Engineer: The target is a HicA family addiction module toxin, and the binder is an antibody Fv. How does the starting design sit on it?

Target sequence: MNRLPVISGKELCRTLEKIGYFIDHQTGSHIILRHESPPYRRLTVPDHKEIAKGTLRAIIRQAGLTVEEFKELLL

Starting design: VH: QVQLQESGAGLVKPSETLSLTCGVAGGSISDYVWSWIRQPPGKGLEWIGEILQGEVTHYNPSLKSRVTISVDTSKSQFSLKLSSVTAADTAVYYCARGEIDENLVGEFAYWGQGTLVTVSS VL: DIQMTQSPSILSASVGDRVTITCRASQSDVDSVAWYQQKPGKAPTLVIYDTSKLYSGVPSRFSGTESGTEFTLTISSLQPDDFATYYCQQGYDSPFTFGQGTKLEIK

Predicted starting complex, target first:
Amino acid sequence: MNRLPVISGKELCRTLEKIGYFIDHQTGSHIILRHESPPYRRLTVPDHKEIAKGTLRAIIRQAGLTVEEFKELLL
Amino acid sequence: QVQLQESGAGLVKPSETLSLTCGVAGGSISDYVWSWIRQPPGKGLEWIGEILQGEVTHYNPSLKSRVTISVDTSKSQFSLKLSSVTAADTAVYYCARGEIDENLVGEFAYWGQGTLVTVSS
Amino acid sequence: DIQMTQSPSILSASVGDRVTITCRASQSDVDSVAWYQQKPGKAPTLVIYDTSKLYSGVPSRFSGTESGTEFTLTISSLQPDDFATYYCQQGYDSPFTFGQGTKLEIK
Repeated sequence: MNRLPVISGKELCRTLEKIGYFIDHQTGSHIILRHESPPYRRLTVPDHKEIAKGTLRAIIRQAGLTVEEFKELLL
Repeated sequence: QVQLQESGAGLVKPSETLSLTCGVAGGSISDYVWSWIRQPPGKGLEWIGEILQGEVTHYNPSLKSRVTISVDTSKSQFSLKLSSVTAADTAVYYCARGEIDENLVGEFAYWGQGTLVTVSS
Repeated sequence: DIQMTQSPSILSASVGDRVTITCRASQSDVDSVAWYQQKPGKAPTLVIYDTSKLYSGVPSRFSGTESGTEFTLTISSLQPDDFATYYCQQGYDSPFTFGQGTKLEIK
């Protein structure tokens, strides 16, 4: 996969679960993830059918990943 | 208006640890991306790493885990430690502020004035 | 790592000239480039962000464009204050990498 694809908030959550995140709860249109290991990092993912590319890259960076590392997780 | 100021020892011996602090005035430290960038004399710029939200770090792989960037929110400071230095680490070190937003925030609008660190025996 | 190959290394020009400086990204998915100006003994200052957007207070004679993997800084009519070293930087993915610089000097 050479380019960052358009994905949904739910697909983003499933991908982040591969590296230890889990859905903690949902507040309206926002899904709240937490990491299972200290320091129990928190992420907010919009529950949209298509996440804007800039928003996706910001979440990837906040999750501690490079864009290239995230692409590897999608495979 | 945010202002950044580097401080720390200007001379470090080979194999020791380079340690710098950036004081932040005029803004909240927890809301932004805080970065270190260096420039060897007469040469170009190299991004060292960043810390965002006080805890998430990304480091330049070229520095091979010699880097630690940390935040002290109570003092409005963030710091750089670079271990096992050699003459190749001689450079002007800049601290800088970036943004977290949907336009992707690899750009640095606010820079400290820079501080020269020389690695010499 | 994404390499940014900047050219030329040195550019001699006169006041009033139109000048261009280019950077080529090593990967085609790079879509965000910043340009910095640096004068001797000073920190870099942001000129262009997100490829084509002027930073606040930057004169409109500066512009940024892209074509494929090439990113271009243009100064439409060079002024004395514009003689400096310029760097491009990709803002797409870490490590955020810089071009090697272009020294713009008076002819």

Analyst: Every structure and outcome here comes from computation rather than experiment. Numbering is sequential along each chain.

The heavy chain gathers around target R61, which forms a salt bridge with heavy-chain E50 and lies against heavy-chain L52 and H58, as well as light-chain F96. Heavy-chain E102 reaches target G54 and T55. In the light chain, D29 pairs with target K71, D31 pairs with target R57, and D93 hydrogen-bonds to the backbone of target V67 and E68.

Engineer: What does heavy-chain V56T, in CDR-H2, do?

Analyst: The modelled interface is essentially unchanged. Valine rests against target R41 and Q62, whereas the more polar threonine only brushes that area, so this packing seems to matter little. The starting design stays.

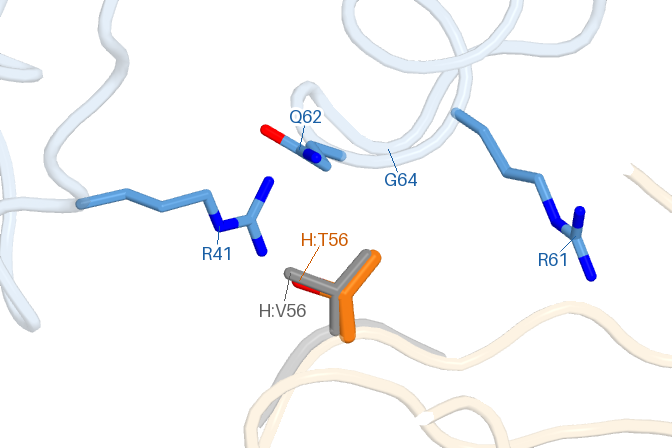
Heavy-chain V56T, with the old side chain gray, the new one orange, and target R41, R61, Q62 and G64 blue. Only one of the repeated predictions is pictured each time, with dashes for its possible hydrogen bonds; the text counts only contacts that most of the models share.

Engineer: And heavy-chain V56I/E102D?

Analyst: Again the modelled interface holds level, and neither edit is kept. Isoleucine preserves valine's contacts. In CDR-H3, the shorter aspartate loses the hydrogen bond to target T55 and only grazes G54, at no evident cost to this candidate.

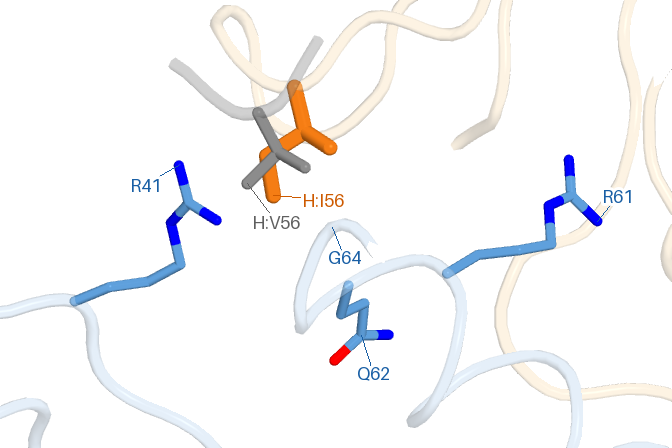
Heavy-chain V56I beside target R41, R61, Q62 and G64.

Engineer: How about heavy-chain V105I with light-chain F96V, one in each CDR3?

Analyst: There is no appreciable change, so the start remains the best design so far. Isoleucine gains packing against target A58, while the small valine gives up most of phenylalanine's contact with target R61. The gain and loss may offset each other.

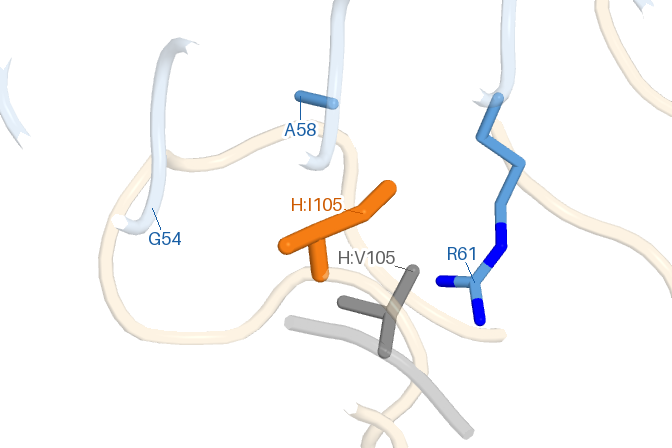
Heavy-chain V105I near target G54, A58 and R61.

Engineer: What happens with heavy-chain L52R and light-chain F96W?

Analyst: The modelled interface deteriorates sharply. Both original residues lie against target R61, but this candidate cannot be placed reliably, so its contacts are unknown. Positive charge or extra bulk beside that arginine could be responsible.

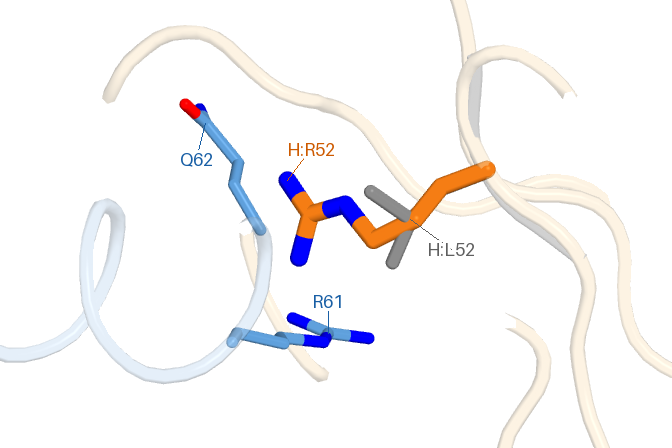
Heavy-chain L52R laid onto the earlier design's pose, with target R61 and Q62.

Engineer: And heavy-chain E55G, in CDR-H2, with light-chain S94T, in CDR-L3?

Analyst: This pair improves the modelled interface and is carried forward. Glycine gives up a salt bridge to target R41, and threonine, like serine, only skims target T66. Elsewhere, light-chain Q27 and D29 settle against the target's N-terminus, and D29 no longer sits close to the like-charged target E68. Those shifts may explain the gain, but neither edit can be credited alone.

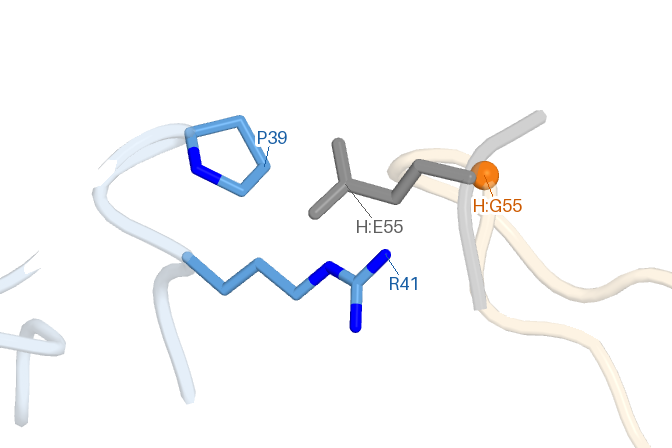
Heavy-chain E55G beside target P39 and R41.

Engineer: What about heavy-chain H58K/L104K?

Analyst: A large deterioration follows. In CDR-H2, histidine hydrogen-bonds to the backbone of target R61 and lies against G64 and L65. Lysine replaces all this with a bond to the target G64 backbone. Heavy-chain position 104 has no lasting contact either way, so losing the histidine is the likelier cause.

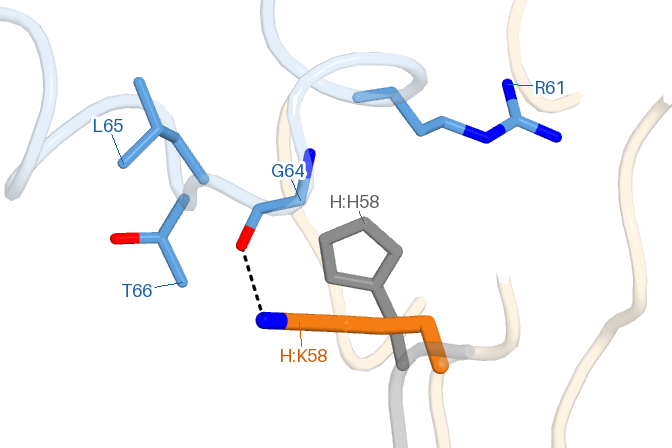
Heavy-chain H58K with target R61, G64, L65 and T66.

Engineer: How does heavy-chain I100L/N103G, in CDR-H3, fare?

Analyst: The modelled interface improves, making this the best design so far. Position 100 only brushes the target before and after, and 103 makes no stable contact. Nearby, heavy-chain V105 now packs against target A58, although light-chain D31 loses its salt bridge to target R57. Glycine's flexibility and leucine's different branching may let the loop settle differently.

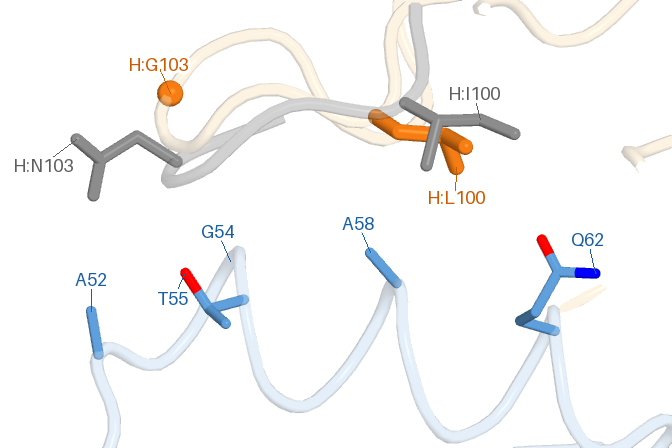
Heavy-chain I100L/N103G with target A52, G54, T55, A58 and Q62.

Engineer: What does light-chain F96Y do?

Analyst: It leaves the modelled interface about where it was and is not kept. The ring still lies against target R61, and the added hydroxyl hydrogen-bonds to it. An extra bond need not bring a net gain.

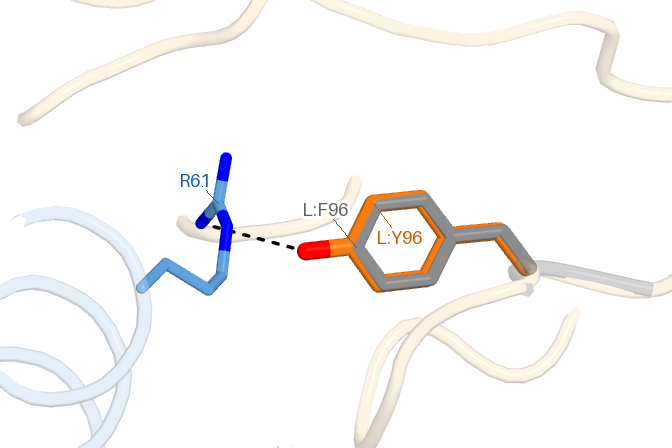
Light-chain F96Y next to target R61.

Engineer: And heavy-chain V56I/H58N?

Analyst: Here the modelled interface deteriorates badly. Isoleucine keeps the packing against target R41 and Q62, but asparagine retains none of histidine's hold on target R61, G64 and L65. Since V56I was tolerated in an earlier pair, suspicion falls on H58N.

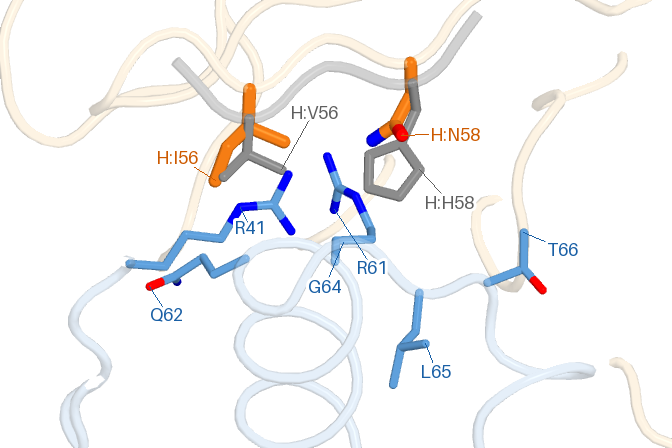
Heavy-chain V56I/H58N with target R41, R61, Q62, G64, L65 and T66.

Engineer: What about heavy-chain H58Q/V105T?

Analyst: The deterioration is again large. Glutamine bonds to the backbone of target L65 but lacks the ring's packing. Threonine loses valine's fit against target G54, R57 and A58, along with a backbone hydrogen bond to R57. Either edit could contribute.

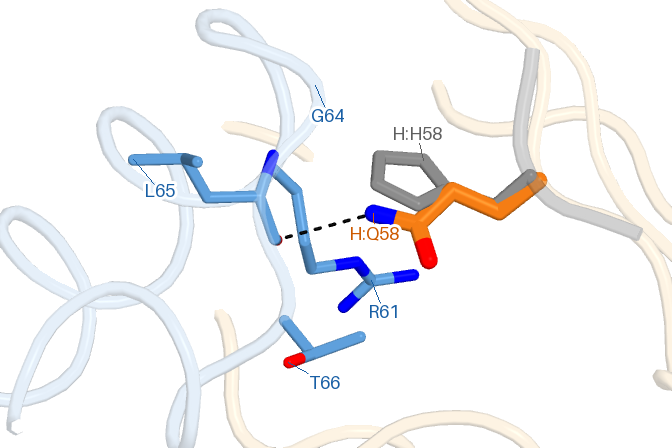
Heavy-chain H58Q beside target R61, G64, L65 and T66.

Engineer: How does heavy-chain E107A, in CDR-H3, turn out?

Analyst: It improves the modelled interface and joins the best design so far. Neither glutamate nor alanine holds any contact with the target, so the effect appears indirect. Heavy-chain E102 gains hydrogen bonds to the backbone of target G54 and T55 and to the T55 side chain. Removing a charge from the same loop may help position it.

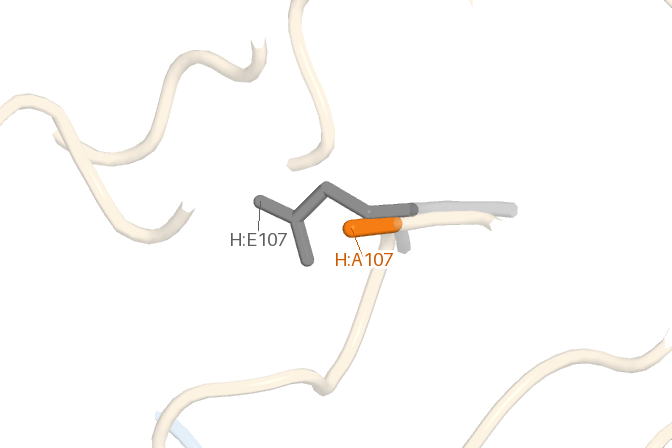
Heavy-chain E107A, with no target residue close enough to be drawn.

Engineer: And heavy-chain V56Q with light-chain D93Q?

Analyst: The modelled interface deteriorates markedly. The heavy-chain glutamine adds a hydrogen bond to target R41. In CDR-L3, the other glutamine keeps target V67 but loses aspartate's packing against T66 and its bond to the E68 backbone. A short carboxylate may fit there better, though the heavy chain also loses packing against target R61 and G64.

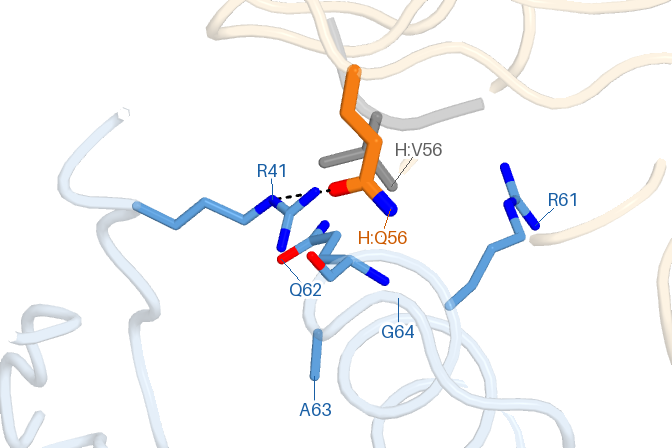
Heavy-chain V56Q among target R41, R61, Q62, A63 and G64.

Engineer: What comes of light-chain D29S/D93T?

Analyst: This candidate's modelled interface deteriorates. In CDR-L1, serine gives up the salt bridge to target K71 and the packing against R3. Threonine, like glutamine, holds target V67 but lets go of T66 and the E68 backbone. The two effects cannot be separated.

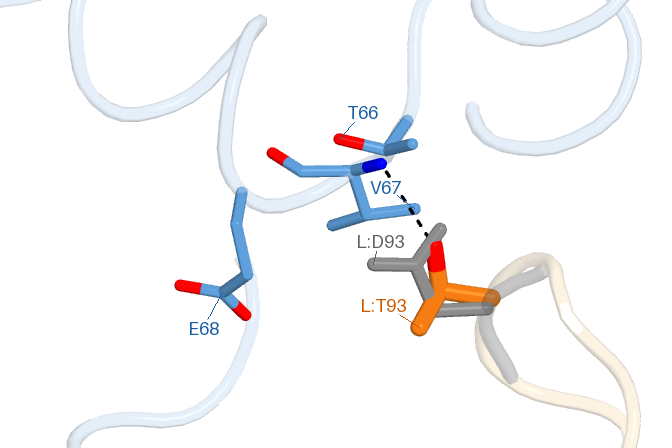
Light-chain D93T with target T66, V67 and E68.

Engineer: And light-chain D93I alone?

Analyst: The modelled interface deteriorates steeply. Isoleucine still rests against target V67, but its side chain cannot hydrogen-bond to the V67 and E68 backbone. Those residues begin a helix, where exposed amide groups suit a carboxylate, which would account for all the replacements tried here.

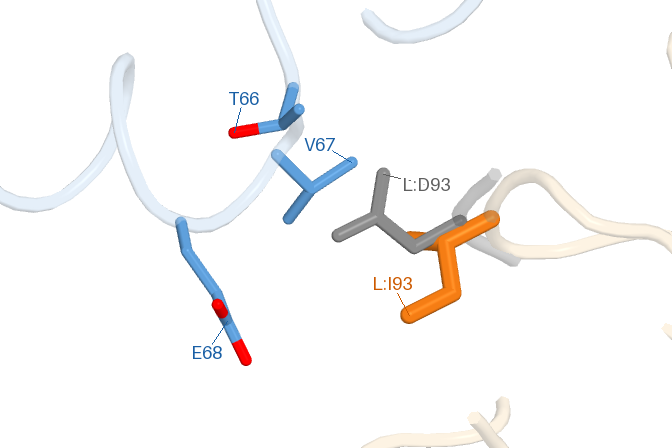
Light-chain D93I beside target T66, V67 and E68.

Engineer: What does heavy-chain E102Y do?

Analyst: It makes the modelled interface deteriorate. Tyrosine lies along target A52, K53 and G54 but loses glutamate's hydrogen bonds to G54 and T55. Ring packing apparently cannot replace them in this design, although aspartate was tolerated in a pair before the loop's other edits.

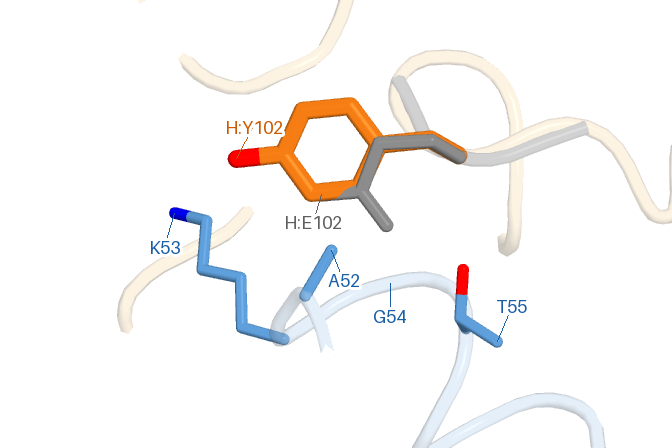
Heavy-chain E102Y with target A52, K53, G54 and T55.

Engineer: Which design comes out best overall?

Analyst: The one carrying heavy-chain E55G/I100L/N103G/E107A and light-chain S94T. Its modelled interface is greatly improved over the start and is predicted with confidence.

Final design: VH: QVQLQESGAGLVKPSETLSLTCGVAGGSISDYVWSWIRQPPGKGLEWIGEILQGGVTHYNPSLKSRVTISVDTSKSQFSLKLSSVTAADTAVYYCARGELDEGLVGAFAYWGQGTLVTVSS VL: DIQMTQSPSILSASVGDRVTITCRASQSDVDSVAWYQQKPGKAPTLVIYDTSKLYSGVPSRFSGTESGTEFTLTISSLQPDDFATYYCQQGYDTPFTFGQGTKLEIK

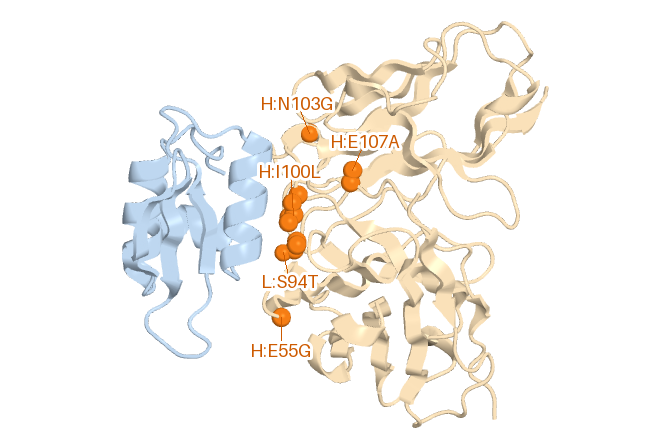
The whole final complex, with the target pale blue, the binder pale orange, and side chains that differ from the start as orange spheres.

Engineer: So what does this target want from a binder?

Analyst: The predictions favor side chains that engage its exposed backbone. Aspartate at light-chain 93 has the most direct support. Histidine at heavy-chain 58 combines a backbone bond with ring packing, and every candidate replacing it fares far worse, though each carries a second edit. Heavy-chain 102 favors glutamate over tyrosine.

Around target R61, the favored design keeps acidic E50 and hydrophobic L52 on the heavy chain, while light-chain 96 tolerates some variety. Heavy-chain V105 offers a nonpolar surface to target A58, and light-chain D29, D31 and D50 meet target K71, R57 and K53, respectively.

The predictions argue against glutamine, threonine or isoleucine at light-chain 93, against giving up the histidine, and against crowding target R61 with positive charge and bulk together. The modelled gains come from editing loop positions that end up with little or no target contact, while leaving the main contact residues in place.